Designing a Nanobody Against a Microbacterium Polyketide Cyclase Family Protein

A histidine near the start of a helix marked this site on a Microbacterium protein of the polyketide cyclase / dehydrase and lipid transport family. All structures and binding outcomes described here were computed rather than measured.

Target sequence: MSEPSADPPVGIPVDSGAGGDDGVAIRVARSGGIAGMTRRWSVQPSGGEAAHWIVLVEQCPWDEKVPRDTGADRYSWRIEVRIRRERHEQVIPEEHLLGPWRALVDAVQEADAGTTRI

Starting nanobody: QVQLQESGGGLVQAGGSLRLSCAASGNTSSINVMGWYRQAPGKEREFVAAISVSGYTRYADSVKGRFTISRDNAKNTVYLQMNSLKPEDTAVYYCASGPMSYWGQGTQVTVSS

Predicted complex (target, then binder):
């Protein structure tokens, strides 16, 4: 069972290790567009899944600055990740959701849609 | 649908080498990360190594410096080169792809003293 953890940045529960690594929590939110709505997806992998998710996360360029584009009704993506004690957050305009960012977001959306929770 | 087929397992003396292969087939265009896990009898399955389509790699601490993961994207095939093998590396090795967690059937690696 997951244990009480240090305060994660967004209240996501924390546990350690899948395949020798500690727990992973990923949240993705898409905001904006014409309606100004926010959609959210999340995954909290456990056991043997976590390592593949860590690869998806770590291949992303978290340290690069992302330009803020000006445009009409663009979407903006907030990606929040916790791996063990490390936390990552980035806001990506829709136009820049490419490469490793697109791979990560697609994976989270697919995993979230495949659960029978709620 | 994705199918994963491992090969290359077998019996090897300690200090020896083996190379595992995992070929993916089916609807492979959505595969980004492939990797290897292993499970010894009576133990929990543990992560060994993974590689993304862009070549980013991650290894378990217990295999760093001895195992190398590589990938041929044209063949949708991932390789695990295992050097300096130890008896503690004995396990069934499973290929896996994410994020949908497709798994192969496993290949036995046995390292004898």
């Amino acid at each position: 069972m997951s244990e009480p953890s240090a305060d994660p940045p967004v209240g996501i529960p924390v546990d350690s290790g899948a395949g020798g690594d500690d727990g992973v929590a990923i949240r993705v939110a898409r905001s904006g567009g014409i309606a100004g709505m926010t959609r959210r997806w999340s995954v909290q992998p456990s056991g043997g899944e976590a390592a593949h998710w860590i690869v998806l996360v770590e291949q992303c360029p978290w340290d690069e600055k992302v330009p803020r584009d000006t445009g009409a009704d663009r979407y903006s993506w907030r990606i929040e990740v916790r791996i063990r004690r490390e936390r990552h957050e980035q806001v990506i305009p829709e136009e820049h959701l490419l490469g490793p960012w697109r791979a990560l977001v697609d994976a989270v959306q697919e995993a979230d849609a495949g659960t029978t929770r709620i | 649908q994705v199918q994963l087929q491992e090969s290359g397992g077998g019996l090897v003396q300690a200090g020896g080498s083996l190379r595992l292969s995992c070929a993916a087939s089916g609807n492979t265009s959505s595969i980004n990360v492939m990797g290897w896990y292993r499970q010894a009898p009576g133990k929990e399955r543990e992560f060994v190594a993974a590689i993304s389509v862009s070549g980013y790699t991650r290894y378990a601490d217990s295999v760093k410096g001895r195992f190398t993961i590589s990938r041929d994207n044209a063949k949708n095939t991932v390789y695990l080169q295992m050097n300096s093998l130890k008896p503690e590396d004995t396990a069934v090795y499973y290929c896996a792809s994410g994020p949908m967690s497709y798994w192969g059937q496993g290949t036995q690696v046995t390292v004898s003293s």

Numbering runs sequentially along each chain and follows no antibody scheme. In the starting model, the histidine, target H52, touched binder V33 and formed hydrogen bonds with binder Y37 and the backbone of binder A96. Farther along the helix, target E58 and Q59 met the nanobody's CDR2 loop. Each variant was made from the best design so far, called the incumbent, and compared with it.

1. Our model suggested that S97G, in CDR3, enhanced recognition of the target, and the variant became the incumbent. Both serine and glycine only grazed target H52, so the contacts did not explain the gain.

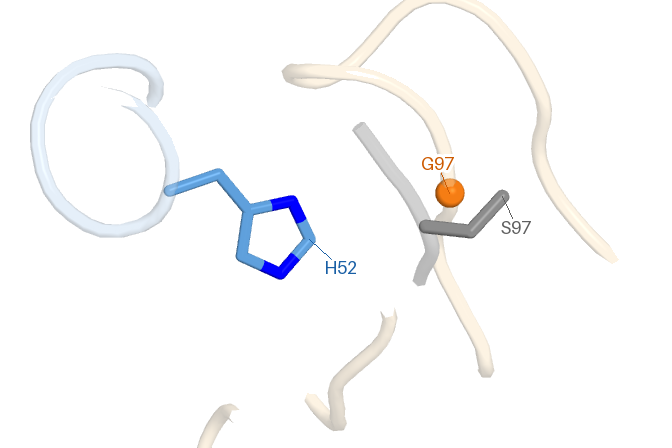
S97G beside target H52, with the old side chain in gray, the new in orange and target residues in blue. Each close-up shows one of several predicted models, with close polar atoms joined by dashes; some don't hold up in repeat predictions, and the text doesn't count them.

2. G98I, at the next CDR3 position, was predicted to improve binding and was kept. Glycine had made no lasting contact, whereas isoleucine lay against target H52, W53 and L56. The pose shifted, bringing binder F47, A50 and the G35 backbone into contact with target H52, while binder P99 left target L56. The branched hydrocarbon plausibly covered a nonpolar patch that glycine had left open.

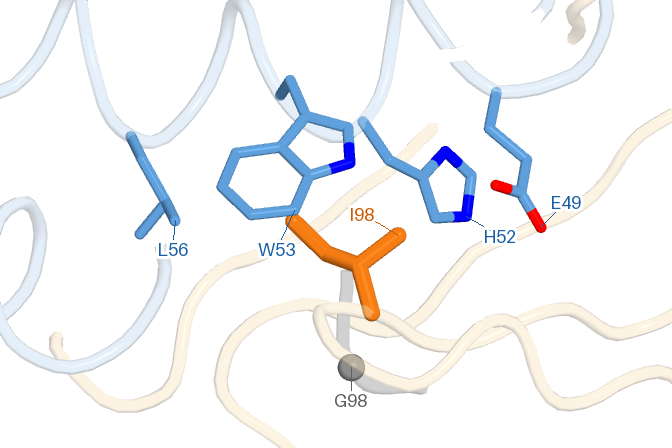
G98I with target E49, H52, W53 and L56.

3. Applied to the incumbent, S101Q in CDR3 was predicted to disfavor binding, so serine stayed. Glutamine preserved the hydrogen bond to target E49 and added packing there, and binder Y56 gained contact with target V55. However, binder W103 lost both its hydrogen bond and its packing with E49. The longer side chain may have displaced a useful neighbor.

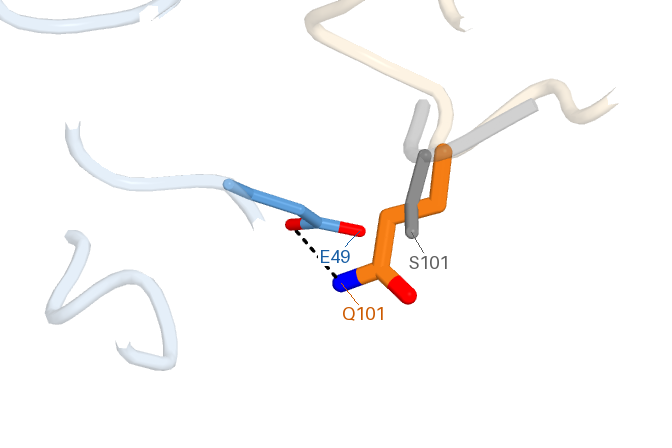
S101Q with target E49.

4. The A50Q variant, altered in CDR2 and modelled with the target, was seemingly a much weaker binder and was dropped. Alanine had rested against target H52, and with glutamine no reliable complex emerged. The space beside the histidine probably admitted a methyl group but not a long amide.

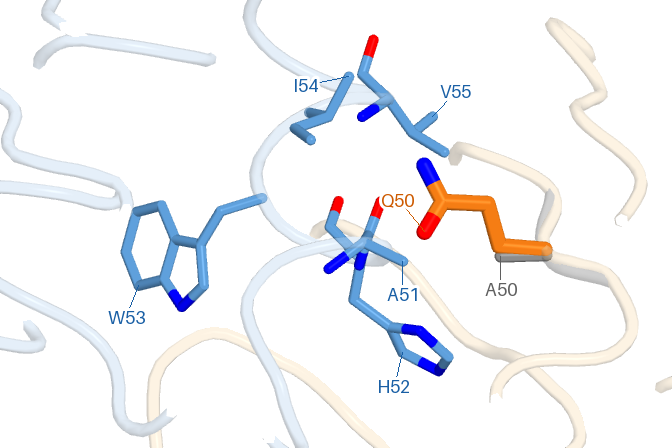
A50Q with target A51, H52, W53, I54 and V55.

5. The model indicated that N32Y, in CDR1, enhanced recognition, and the mutation was carried forward. Asparagine had touched only target L56. Tyrosine kept that contact and reached A103, D106, A107 and E110 on a second target helix, forming a hydrogen bond with E110. Its broad ring apparently suited a surface spanning both helices.

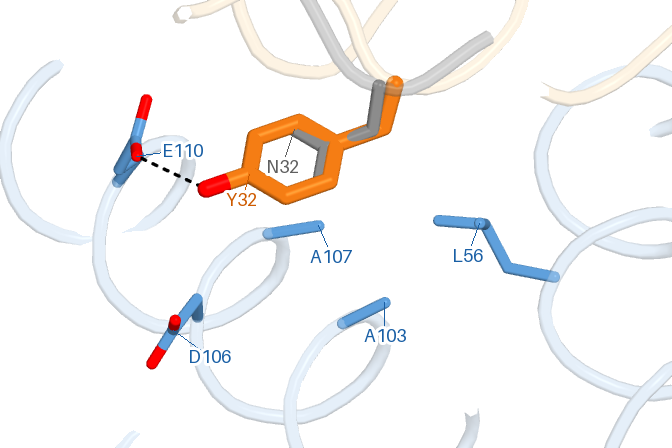
N32Y with target L56, A103, D106, A107 and E110.

6. Together, the CDR3 mutations A96H, G97S and M100S were predicted to improve binding, and all were kept. Binder H96 retained the backbone hydrogen bond to target H52 and added packing against target E49 and H52. The restored S97 still only brushed that histidine, while S100 replaced methionine's packing against target E110 with a hydrogen bond. Binder Y32 lost its contacts with E110, and binder Y37 its hydrogen bond to H52. No single mutation could be credited.

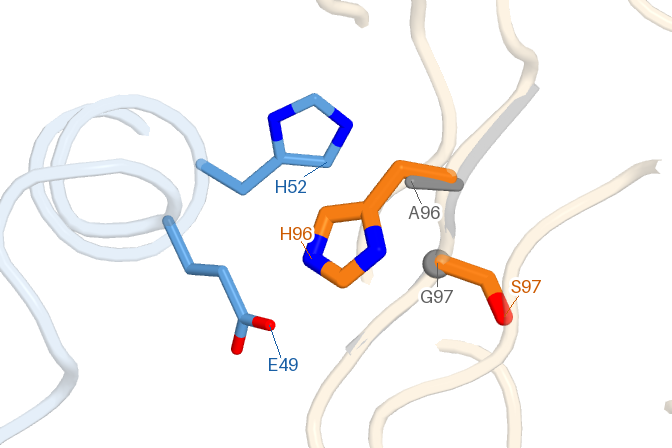
A96H and G97S with target E49 and H52.

7. Introduced into the incumbent's CDR3, P99Y was predicted to disfavor binding strongly and was discarded. Proline had nestled against target W53, A107 and E110, but the tyrosine variant could not be placed with confidence. Proline's compact shape, its restraint of the loop, or both may have been needed.

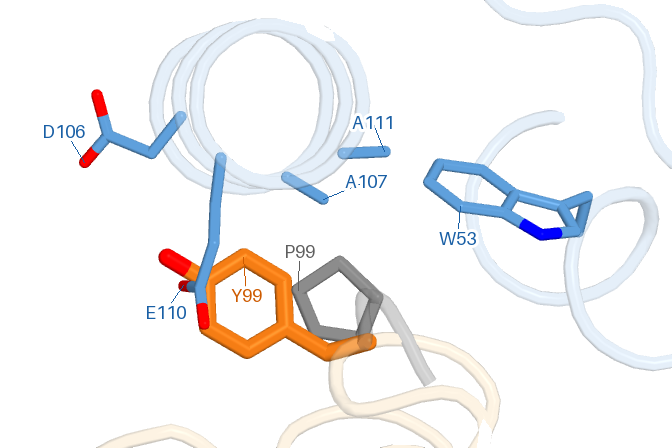
P99Y with target W53, D106, A107, E110 and A111.

8. In the modelled complex, the CDR2 variant S52H appeared to be a far weaker binder, and serine remained. The serine had formed a hydrogen bond with target Q59, whereas the new histidine pressed against target V55 and Q59 without one. Added bulk seemed a poor exchange for a well-placed hydroxyl.

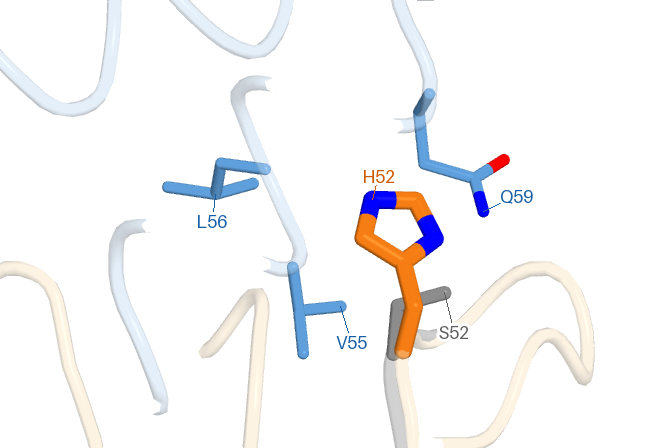
S52H with target V55, L56 and Q59.

9. Our model suggested that Y32R, in CDR1, had little effect on recognition, so the incumbent stood. Arginine kept the contact with target L56 but traded tyrosine's packing against target A103, D106 and A107 for a salt bridge to D106. The charge pairing may have roughly repaid the lost surface.

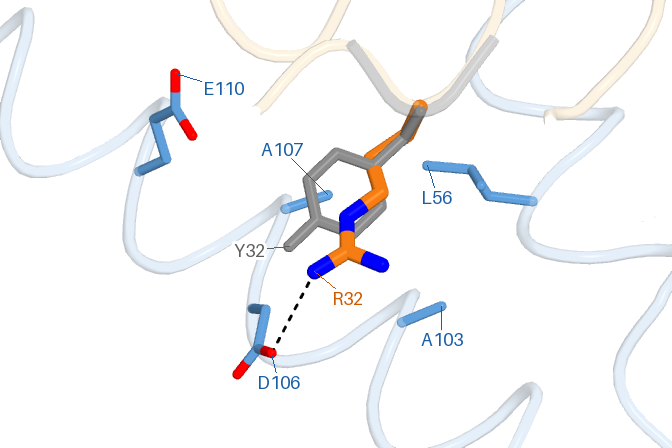
Y32R with target L56, A103, D106, A107 and E110.

10. S54Q, in CDR2, made little difference to predicted binding and was not adopted. Both residues formed a hydrogen bond with target Q59, suggesting that this position accepted polar side chains of different lengths.

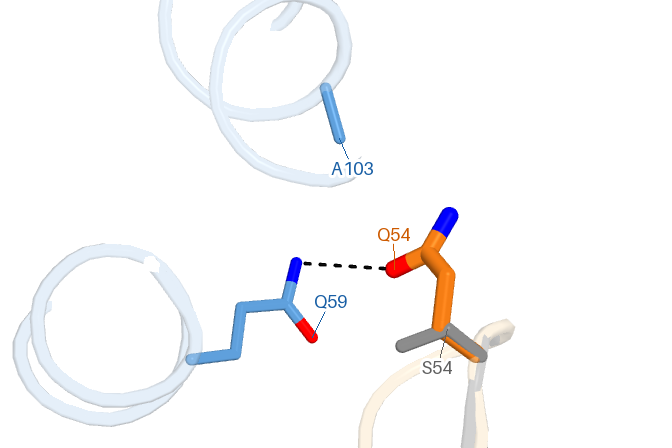
S54Q with target Q59 and A103.

11. Applied to the incumbent, I98Y in CDR3 was expected to disfavor binding sharply and was rejected. Isoleucine had fitted against target H52, W53 and L56, while tyrosine yielded no dependable pose. Its long, flat, polar-tipped side chain probably matched this patch poorly.

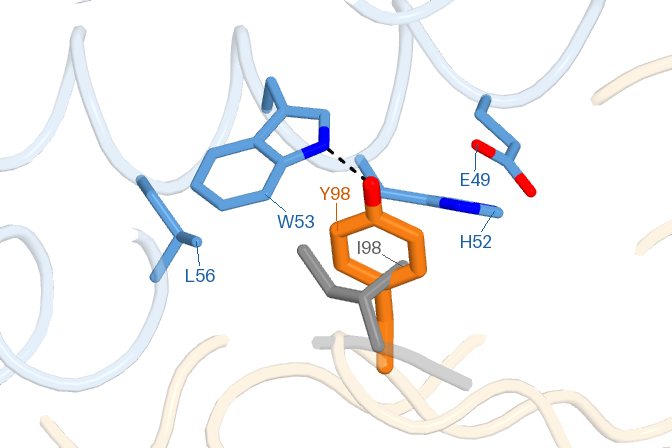
I98Y with target E49, H52, W53 and L56.

12. The CDR1 variant G35S was, as modelled, a much weaker binder, so glycine stayed. Glycine's backbone had formed a hydrogen bond with target H52, which serine scarcely touched. Binder A50 also lost its packing against that histidine, binder H96 its backbone bond to it, and binder W103 its bond to target E49. Even a small side chain apparently disturbed the fit around the histidine.

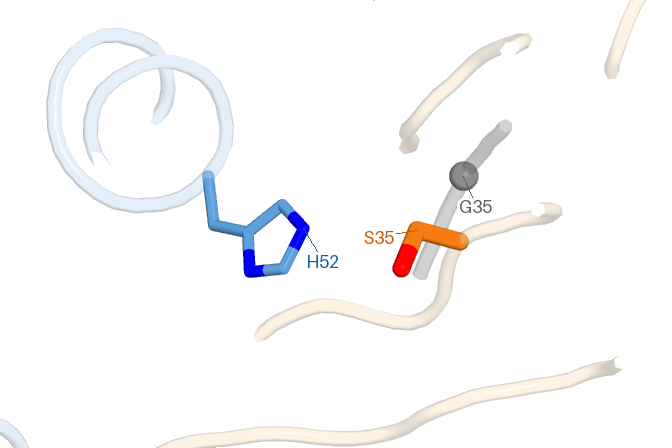
G35S with target H52.

13. The model suggested that V33Y, in CDR1, greatly hindered recognition, and the variant was set aside. Valine had lain against target H52, V55 and L56, and with tyrosine no convincing complex formed. There was probably too little room for a ring so close to the helix.

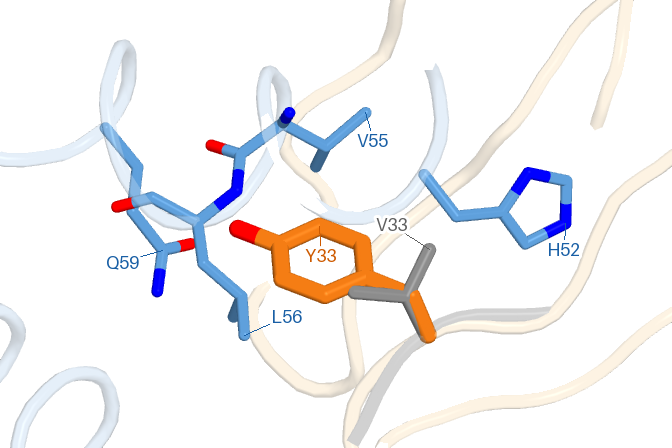
V33Y with target H52, V55, L56 and Q59.

14. S30Y, also in CDR1, left predicted binding about the same and was not retained. Serine had hardly reached target E110, whereas tyrosine leaned against it. This extra contact, presumably at the exposed rim of the interface, brought no evident benefit.

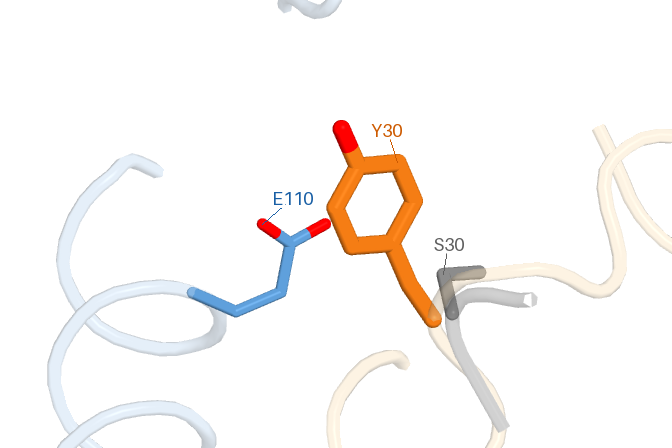
S30Y with target E110.

15. Placed in the incumbent's CDR3, I98P was predicted to disfavor binding strongly, and isoleucine remained. Proline still touched target H52 and W53 but missed L56. Binder P99 lost target W53 and A107, and binder S101 lost its hydrogen bond to target E49, although binder Y32 regained one to target E110. The shorter, more constrained residue may have both underfilled the patch and bent the loop.

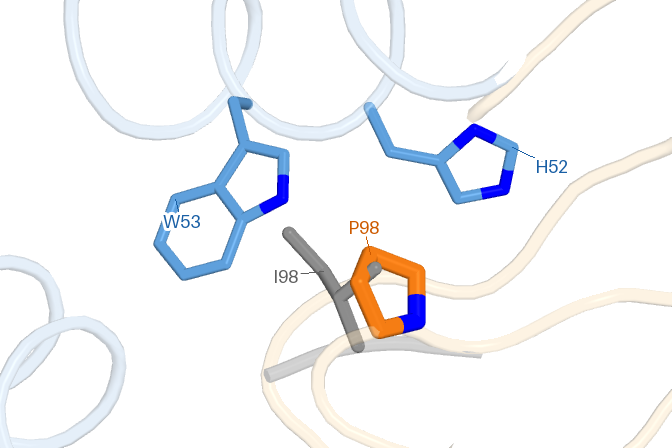
I98P with target H52 and W53.

16. The variant combining G35T in CDR1 with I98F and S101T in CDR3 was modelled as a far weaker binder and was dropped. Binder T35 lost the backbone bond to target H52, and binder T101 lost touch with target E49, while F98 added target A107 to isoleucine's contacts. In the shifted pose, binder Y32 and Y37 gained hydrogen bonds to target D106 and H52, respectively, but lost packing. Given the G35S result, replacing glycine was a plausible cause, though the effects could not be separated.

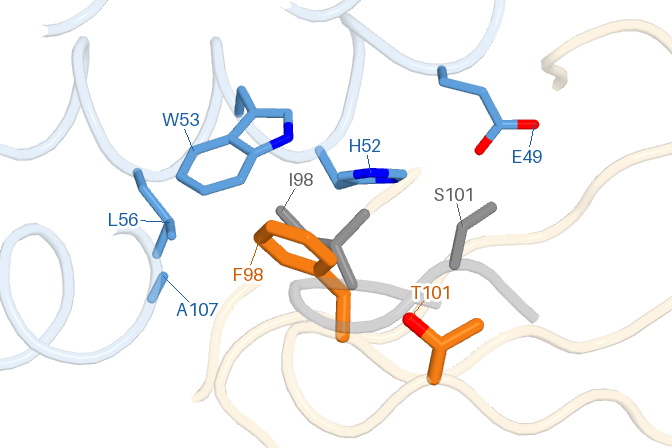
I98F and S101T with target E49, H52, W53, L56 and A107.

17. Our model suggested that Y32D, A50S and P99F, one in each CDR, together severely hindered recognition, and none was kept. The original residues had contacted both target helices, but the variant had no trustworthy pose. Aspartate might have repelled target D106, serine crowded target H52, or phenylalanine fitted poorly where tyrosine had also failed. Their individual shares remained unknown.

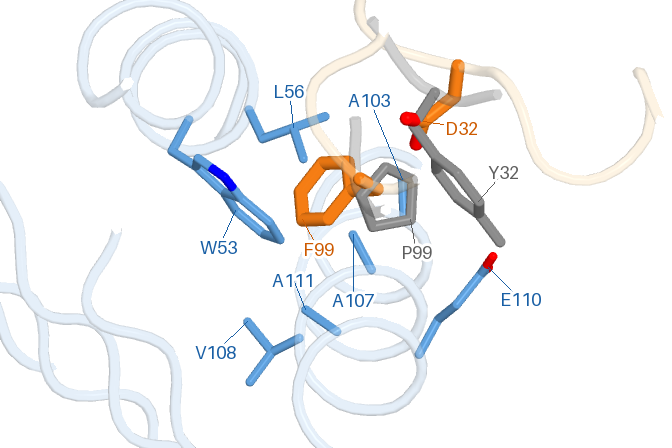
P99F and Y32D with target W53, L56, A103, A107, V108, E110 and A111.

The best design overall was variant 6, predicted to bind far better than the starting nanobody. It carried N32Y, A96H, G98I and M100S, with position 97 returned to serine.

Final sequence: QVQLQESGGGLVQAGGSLRLSCAASGNTSSIYVMGWYRQAPGKEREFVAAISVSGYTRYADSVKGRFTISRDNAKNTVYLQMNSLKPEDTAVYYCHSIPSSYWGQGTQVTVSS

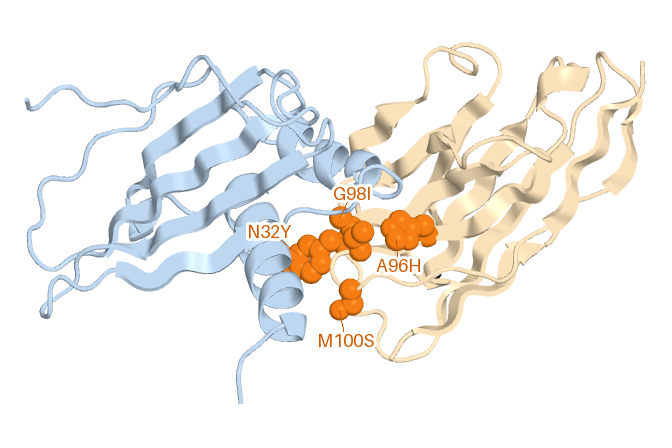
The whole final complex, with the target in pale blue, the binder in pale orange and side chains that differ from the start as orange spheres.

The predictions favored a binder that closely enclosed target H52, using glycine at 35, alanine at 50 and valine at 33, alongside Y37, F47 and H96. The patch formed by target H52, W53 and L56 was best served by a branched aliphatic side chain, isoleucine, at binder position 98, with P99 beside it. At position 32, tyrosine bridged the two helices, and arginine did about as well.

Polar contacts surrounded this core in the final model. Binder S101 and W103 met target E49, binder Y56 and R58 met target E58, and binder S100 met target E110. Target Q59 favored a small hydrogen-bonding residue at binder position 52 but accepted serine or glutamine at 54.

The predictions argued against added bulk at binder positions 33, 35, 50, 52, 99 and 101, and against tyrosine or proline at 98. They favored larger side chains where uncovered target surface lay within reach, as at 32 and 98, and compact ones where the fit was already close.